Client: What surface of the target does the binder cover?

Consultant: A short strand at the start of the chain and the two helices that follow. The target is a type II toxin-antitoxin system RelE/ParE family toxin from Nostoc sp. All structures and binding effects here are computed, not measured.

Client: The binder is a nanobody, and both chains are numbered sequentially.

Target: MRLVFLELAVSDLASIRDYIGNANPSAAREVATRLQQIIKKLLVMPNIGKPGRVFGTRELVTPPIGKTVYVVVYGVQDTHLEILRILPGMRDIDRILDEADIDQE

Starting nanobody: DVQLVESGGGLVQPGGSLRLSCAASGRTLSHYDLGWFRQAPGKAREFVVAISYSGSTKDAVSLEGRFTISRDNAKNTVYLQINSLRPEDTAVYYCASGVLLSDDDDYSIDDFDYWGQGTLVTVSS

Predicted structure:
């Protein structure tokens, strides 16, 4: 199965790399490495994500990478896996800490 | 989709140099990682060199610096400079674009999404 990044996903990744890399180039390399490992896992196990918000897509929420989770929006085709978006999650350490009284389950 | 067209191949003598070009249309290359592969007659396509969207480069361990990639985002073009040409460099050279998330290993065909049709380089003795 072949991997294909659509134009918006390429732009999403460039934005992520630039945002992190401006403050911490080594952190940007770590995020890129972790994302590659996760996306390679999707090639082997395309069903580990959940059905996506857009019909015909799936979404995988990554484990935390640094302070941030990422949502990989992808589609499974006959001959390839399409990466449509790579979006930073809305969750960060500060938000998690501000939610100290939320249900801990 | 992205269309990639290689040019600049031809017949060269050993010890010579050659510069290959790869022009893109359909999409801008500025956010893509770019690479060159080659395929000699009867052999598998092999990684030569890549350049990240930010300008970092990686070359195949076995080729020891004779191959230099560069990019010109304003012209939507990637280049391969081949120096000190040897008969074993005879191959069809392919440019490719994709998203390369790690630089730990040599890249493979599966790391790239879009491919040109190739340009032939022949190094004759």
């Amino acid at each position: 199965m072949r991997l294909v990044f659509l134009e918006l996903a390429v732009s999403d990744l460039a934005s992520i790399r630039d945002y992190i890399g401006n403050a911490n180039p080594s952190a940007a390399r770590e995020v890129a490495t972790r994302l590659q490992q996760i996306i390679k896992k999707l090639l082997v196990m395309p069903n580990i994500g959940k059905p996506g918000r857009v019909f015909g897509t799936r979404e995988l929420v990554t484990p935390p990478i640094g302070k941030t989770v990422y949502v990989v929006v992808y589609g499974v085709q006959d001959t390839h896996l399409e990466i449509l978006r790579i979006l930073p999650g809305m969750r960060d350490i500060d938000r998690i800490l501000d939610e100290a009284d939320i249900d801990q389950e | 989709d992205v269309q990639l067209v290689e040019s600049g191949g031809g017949l060269v003598q050993p010890g010579g140099s050659l510069r290959l070009s790869c022009a893109a249309s359909g999409r801008t290359l500025s956010h893509y990682d770019l690479g060159w592969f080659r395929q000699a007659p009867g052999k598998a396509r092999e990684f030569v060199v890549a350049i990240s969207y930010s300008g970092s480069t990686k070359d195949a361990v076995s080729l020891e610096g004779r191959f230099t990639i560069s990019r010109d985002n304003a012209k939507n073009t990637v280049y391969l400079q081949i120096n000190s040409l040897r008969p074993e460099d005879t191959a069809v050279y392919y440019c490719a674009s994709g998203v390369l998330l790690s630089d730990d290993d040599d890249y493979s065909i599966d790391d790239f999404d879009y491919w040109g049709q190739g340009t032939l380089v022949t190094v004759s003795s």

How do they meet?

Consultant: The binder's CDR1 lies along the target's first helix, with R27 forming a salt bridge to E7, H31 against A14 and Y32 against V10. In CDR2, Y53 meets target R17. In CDR3, V99 touches target F5 and V10, L101 and S102 reach Q36 on the second helix, and D113 sits beside V4, hydrogen bonding to the F5 backbone.

Client: Each trial mutates the working design, the best so far. Would H31Y/V99L likely compromise its hold on the target?

Consultant: Yes, the predicted hold weakens. Binder H31 and V99 start against target A14, F5 and V10, but the variant cannot be placed reliably. Both replacements are larger, so crowding at either is possible.

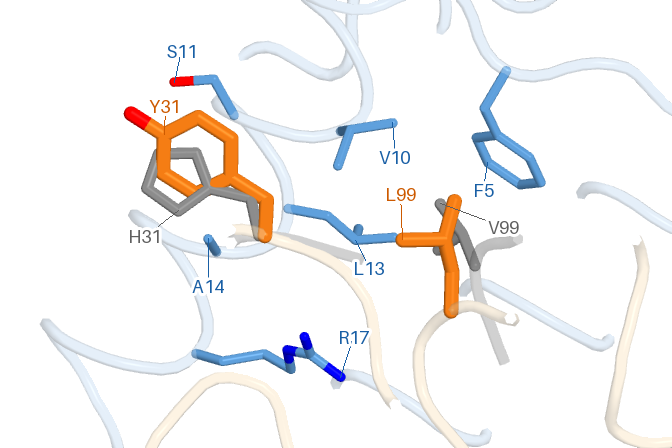
H31Y/V99L near target F5, V10 and A14, with old side chains gray, new ones orange and target residues blue. Each close-up shows one of several predicted models, with close polar atoms joined by dashes; some don't hold up in repeat predictions, and the text doesn't count them.

Client: True or false: D113Q would boost affinity.

Consultant: True, predicted affinity rises sharply. Q113 keeps the hydrogen bond to the target's F5 backbone and now rests against F5 instead of V4, while the binder shifts position. A longer, uncharged side chain probably suits this hydrophobic strand better. D113Q enters the working design.

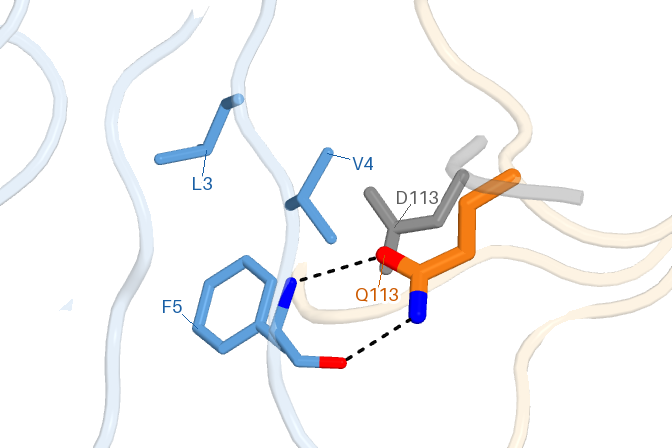
D113Q beside target L3, V4 and F5.

Client: Compared with the working design, does V99M/L101Q bind better?

Consultant: No, predicted binding declines steeply. Binder V99 touches target F5 and L101 has a backbone hydrogen bond to Q36, but the variant finds no dependable placement, leaving no contacts to explain the loss.

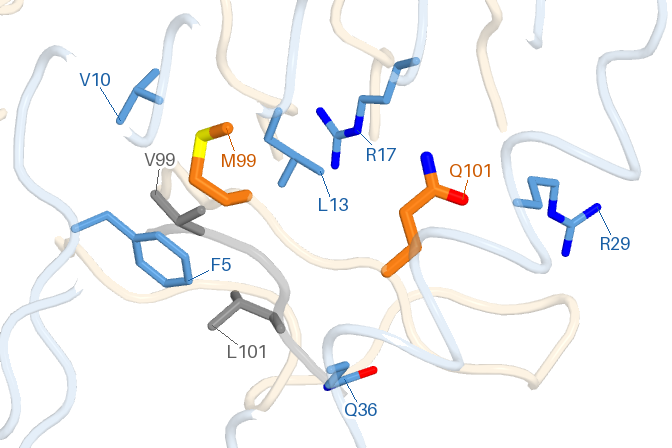
V99M/L101Q near target F5, V10, L13 and Q36.

Client: Does Y53W/L101Q represent an improvement?

Consultant: No, predicted binding is neither better nor worse. Tryptophan extends the binder's contact from target R17 to A28, R29 and A32, while Q101 loses the backbone bond to Q36 and only grazes Q36 and K40. A gain and a loss may cancel.

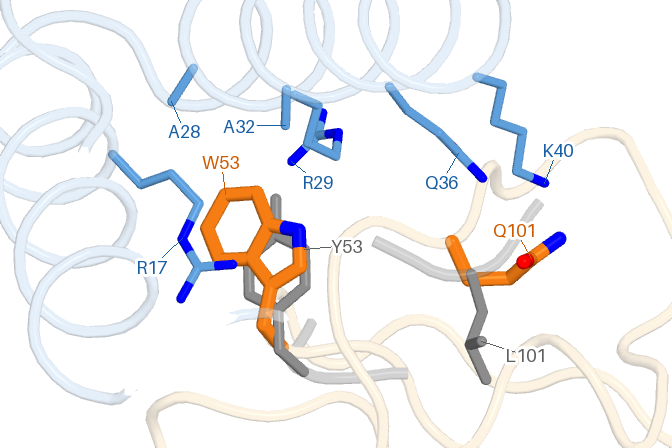
Y53W/L101Q with target R17, A28, R29, A32, Q36 and K40.

Client: Does V99M alone improve binding, or is it a liability?

Consultant: It's a predicted liability. Methionine leaves target F5 for V10 and L13, and binder R27 stops resting against E7. Compact valine may seat the loop better than a long, flexible side chain.

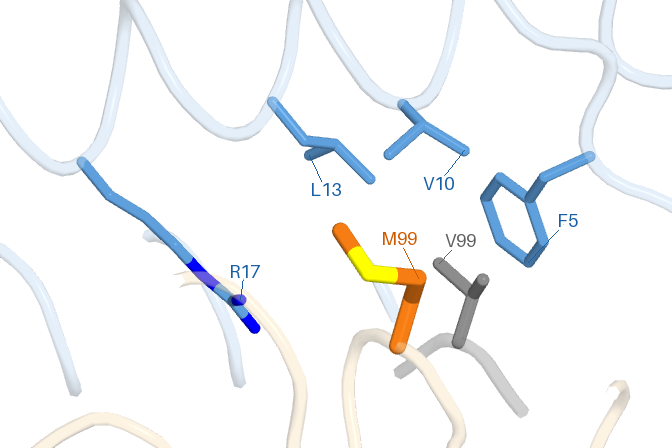
V99M near target F5, V10 and L13.

Client: Imagine the working design with only Y53W/V99M added. How would its affinity compare?

Consultant: Lower, as modelled. W53 adds target A28 to R17, and M99 keeps F5 while adding V10 and L13. The broader contact doesn't explain the decline, though methionine is also unfavorable alone.

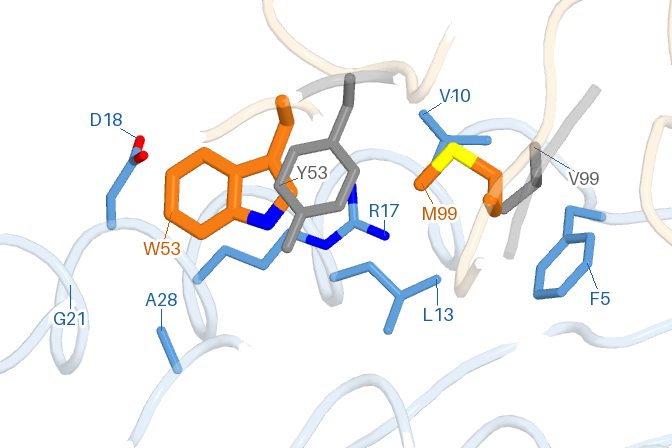
Y53W/V99M with target F5, V10, L13, R17 and A28.

Client: Would D110I in CDR3 likely compromise the hold?

Consultant: Yes, the predictions suggest so. Binder D110 skims target R2, whereas isoleucine has no lasting contact. The binder shifts, bringing V99 onto target V10 and L101 onto F5. Losing an acid near R2 may matter, or aspartate may support the loop's shape.

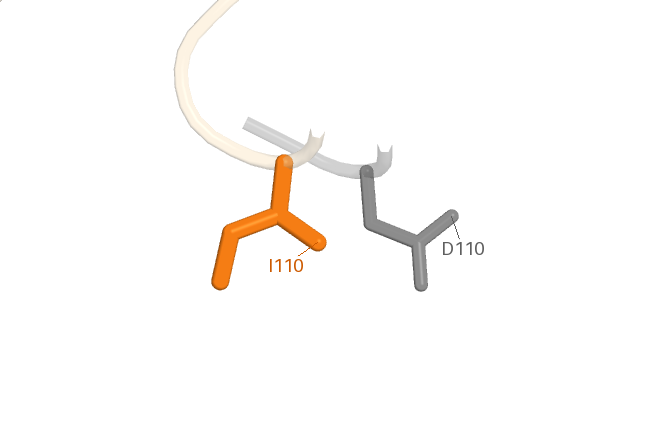
D110I, with no target residue close enough to be drawn.

Client: True or false: R27L/Y53W would boost affinity.

Consultant: True, predicted affinity goes up. L27 gives up the salt bridge to target E7 and a hydrogen bond to S11, but binder Y32 now bonds to E7. W53 spreads from target R17 across A28, R29 and A32, binder S54 meets R29, and H31 gains a backbone bond to R17. This trial can't divide the credit, and both mutations carry forward.

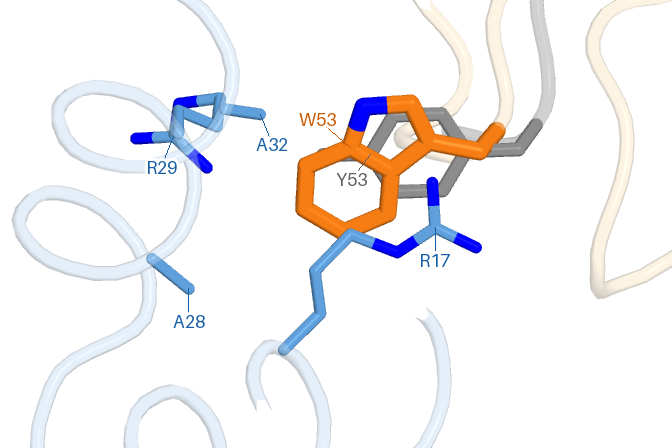
Y53W against target R17, A28, R29 and A32.

Client: Against this new working design, does V99M/L101Q bind better?

Consultant: No, predicted binding declines. M99 adds target V10, L13 and a backbone bond to Q36 to its F5 contact. Q101 goes from leucine's faint touch on Q36 to hydrogen bonds with T33, Q36 and K40. These gains don't account for the result, which matches the other methionine variants in direction.

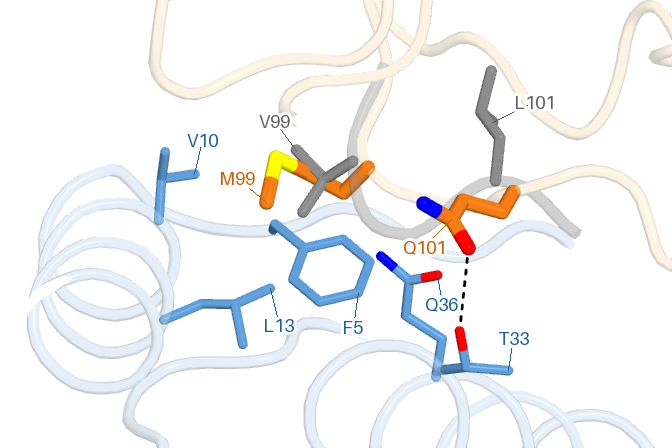
V99M/L101Q with target F5, V10, L13, T33 and Q36.

Client: Is S30R/L101Q an improvement?

Consultant: No, it is computed to bind about equally. In CDR1, S30 hardly reaches target R17, while R30 forms a salt bridge with D18. Q101 settles against target L3, Q36 and K40. Exposed salt bridges compete with water, which may limit the benefit.

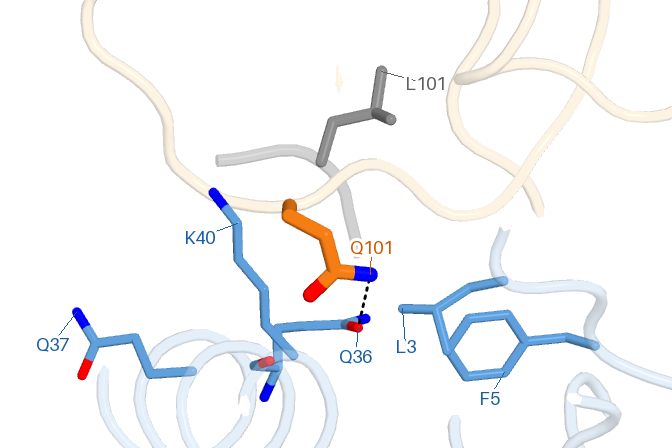
L101Q near target L3, Q36 and K40.

Client: Does Q113W help, or is it a liability?

Consultant: It's a severe predicted liability. Q113 lies against target V4 and F5 and bonds to the F5 backbone; with tryptophan, no reliable complex emerges. The rigid ring probably cannot fit the strand edge or reproduce that bond.

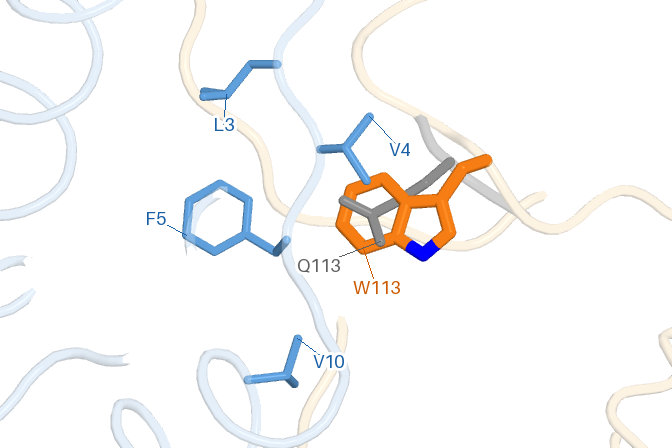
Q113W beside target L3, V4, F5 and V10.

Client: Imagine a version differing only by L101F/D110E. How would its affinity compare?

Consultant: It is expected to be lower. Where L101 brushes target Q36, F101 nestles among F5, L13, A32, L35, Q36 and I39. E110 loses the light touch on R2. The binder shifts and W53 leaves target A28, R29 and A32, so one contact patch may come at another's expense.

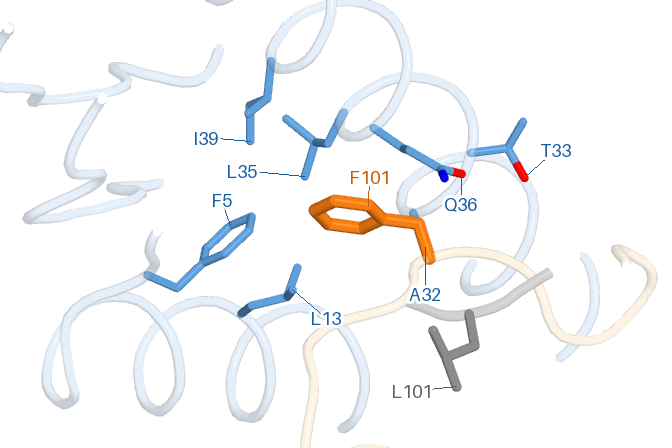
L101F among target F5, L13, A32, L35, Q36 and I39, with the old binder laid onto the new pose.

Client: Would the reversion W53Y likely compromise the hold?

Consultant: Yes, the modelled hold loosens. Tyrosine keeps only target R17, giving up A28, R29 and A32, and binder S54 loses R29. This isolates tryptophan's value in the working design: its larger ring apparently spans the two helices.

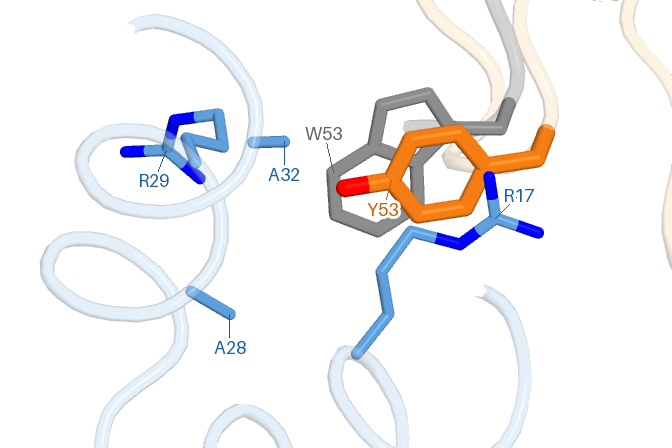
W53Y with target R17, A28, R29 and A32.

Client: True or false: Y114V in CDR3 would boost affinity.

Consultant: False; predicted affinity stays level. Valine loses the hydrogen bond to target E7 and makes no lasting contact. That bond seems dispensable, perhaps because binder Y32 also engages E7. Y114 stays.

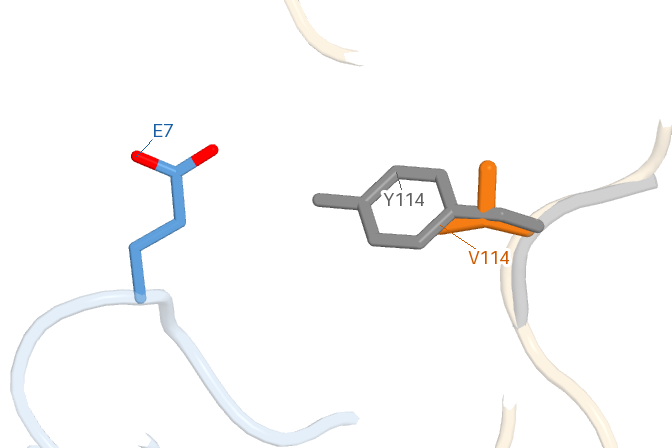
Y114V near target E7.

Client: Compared with the working design, does H31F/L100Y bind better?

Consultant: No, predicted binding falls sharply. Binder H31 touches target A14 and has a backbone bond to R17, while L100 in CDR3 fills a largely hydrophobic patch of F5, L13, A32, L35 and Q36. The variant has no trustworthy placement. Tyrosine may overfill that patch, but H31F could equally be responsible.

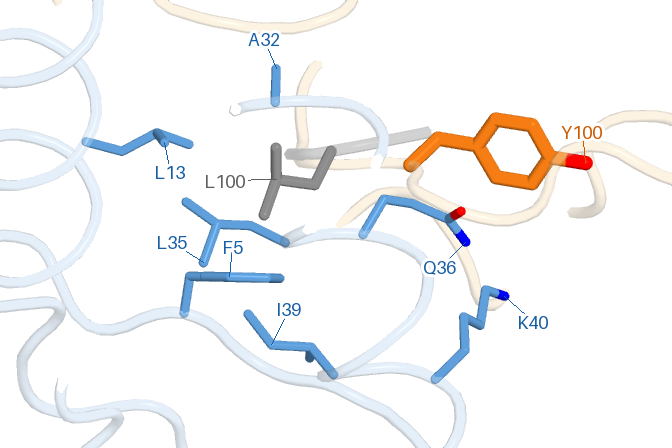
L100Y near target F5, L13, A32, L35 and Q36, with the variant laid onto the earlier design's pose.

Client: Does V99T/D111A represent an improvement?

Consultant: No, a predicted regression. T99 still meets target F5, binder position 111 has no regular contact either way, and S102 gains a bond to target Q36. The contacts leave this unexplained; a hydroxyl beside F5 or an altered CDR3 shape could be the cost.

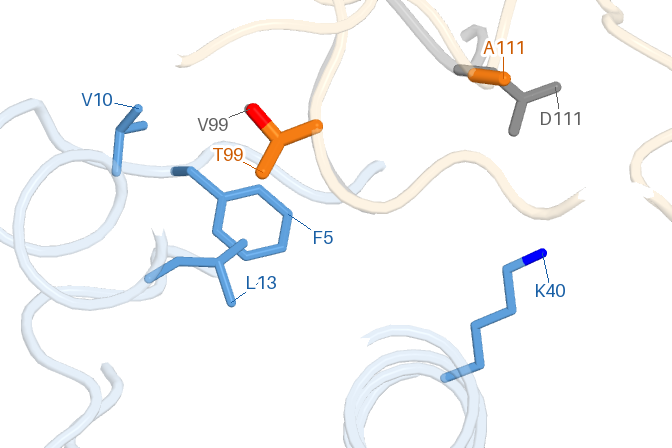
V99T/D111A with target F5, V10, L13 and K40.

Client: Does Y32V/L101E help, or is it a liability?

Consultant: It's a large predicted liability. E101 trades a faint touch on target Q36 for a salt bridge to K40, but V32 loses the E7 bond and scarcely reaches V10. Binder W53, S54 and Y114 also lose contacts. Removing the ring may unsettle the interface, though neither mutation is isolated.

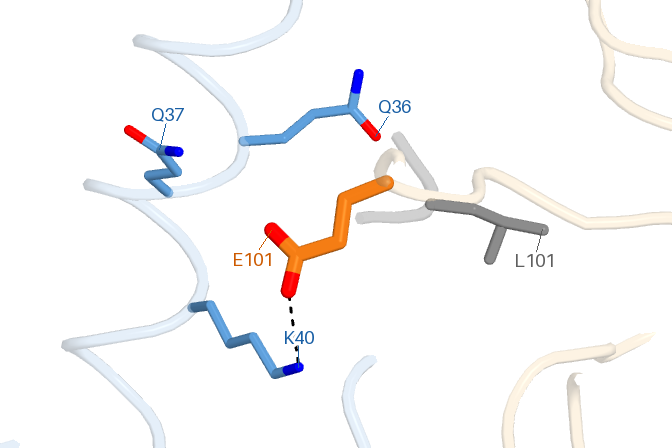
L101E near target Q36, Q37 and K40.

Client: Imagine only Y32R. How would affinity compare?

Consultant: It comes out lower in the predictions. Arginine keeps target V10 and replaces the hydrogen bond to E7 with a salt bridge, yet binder Y114 loses E7 and S54 loses R29. Tyrosine's rigid shape probably matters more than matching the charge.

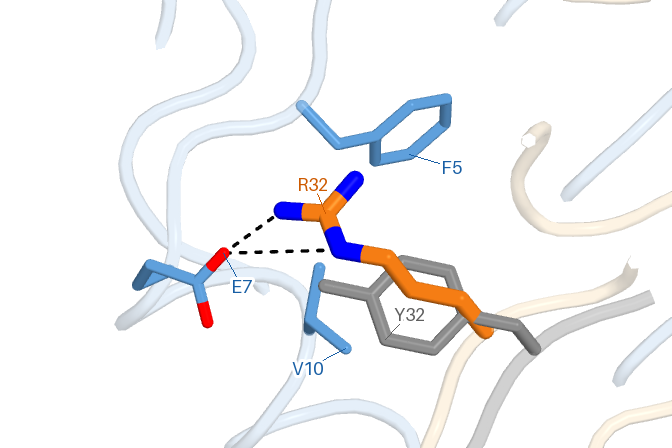
Y32R with target F5, E7 and V10.

Client: Would S30R/H31K likely compromise the hold?

Consultant: Unlikely; the hold is predicted to tighten. R30 replaces serine's marginal contact with target R17 by a salt bridge to D18. K31 keeps histidine's A14 contact and backbone bond to R17, adding V10 and a hydrogen bond to S11. Lysine's slender chain plausibly fits along the helix, but it is never tried alone. Both mutations are kept.

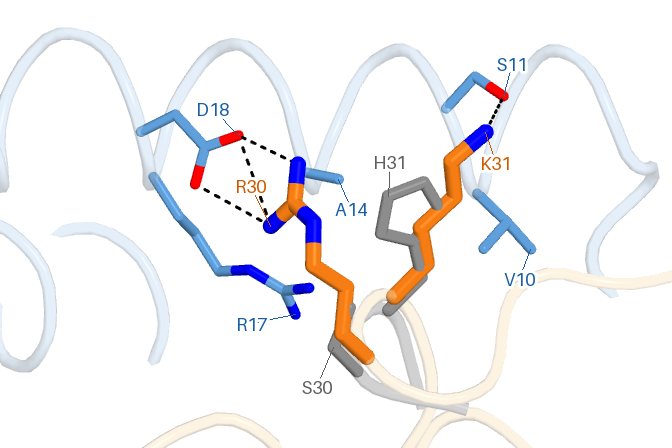
S30R/H31K with target V10, S11, A14, R17 and D18.

Client: Which design is best overall?

Consultant: The one carrying R27L/S30R/H31K/Y53W/D113Q, with a confidently modelled interface and far better predicted binding than the start.

Final nanobody: DVQLVESGGGLVQPGGSLRLSCAASGLTLRKYDLGWFRQAPGKAREFVVAISWSGSTKDAVSLEGRFTISRDNAKNTVYLQINSLRPEDTAVYYCASGVLLSDDDDYSIDDFQYWGQGTLVTVSS

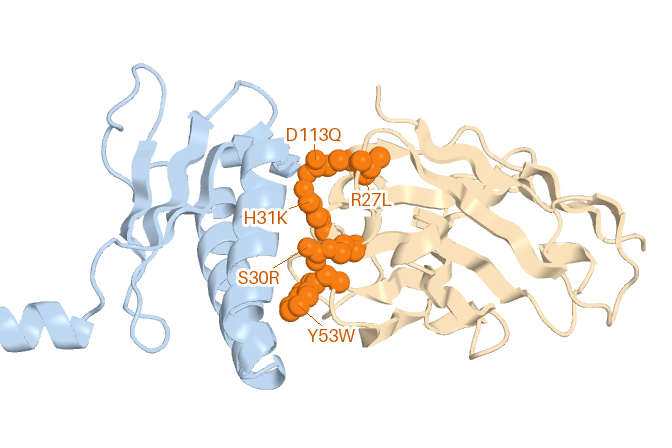
The whole final complex, target pale blue and binder pale orange, with side chains that differ from the start as orange spheres.

Client: What does this target want from a binder?

Consultant: The predictions favor a neutral hydrogen-bonding side chain at the strand edge, Q113 against target V4 and F5, and a broad aromatic ring between the helices, W53 against R17, A28, R29 and A32. Along the first helix they favor Y32 at target E7 and V10, with the long, basic pair R30 and K31 reaching D18 and S11. Near target F5 and Q36 they favor keeping the binder's compact, hydrophobic V99, L100 and L101, although glutamine at 101 is sometimes tolerated. D110 is worth keeping near target R2, while Y114 appears optional.

They disfavor tryptophan at binder position 113, methionine at 99, isoleucine at 110 and replacing Y32. Large rings at 31, 100 and 101 also fare poorly, though only tried alongside other mutations. Extra contacts or salt bridges are no guarantee of predicted gain, especially when they displace contacts elsewhere.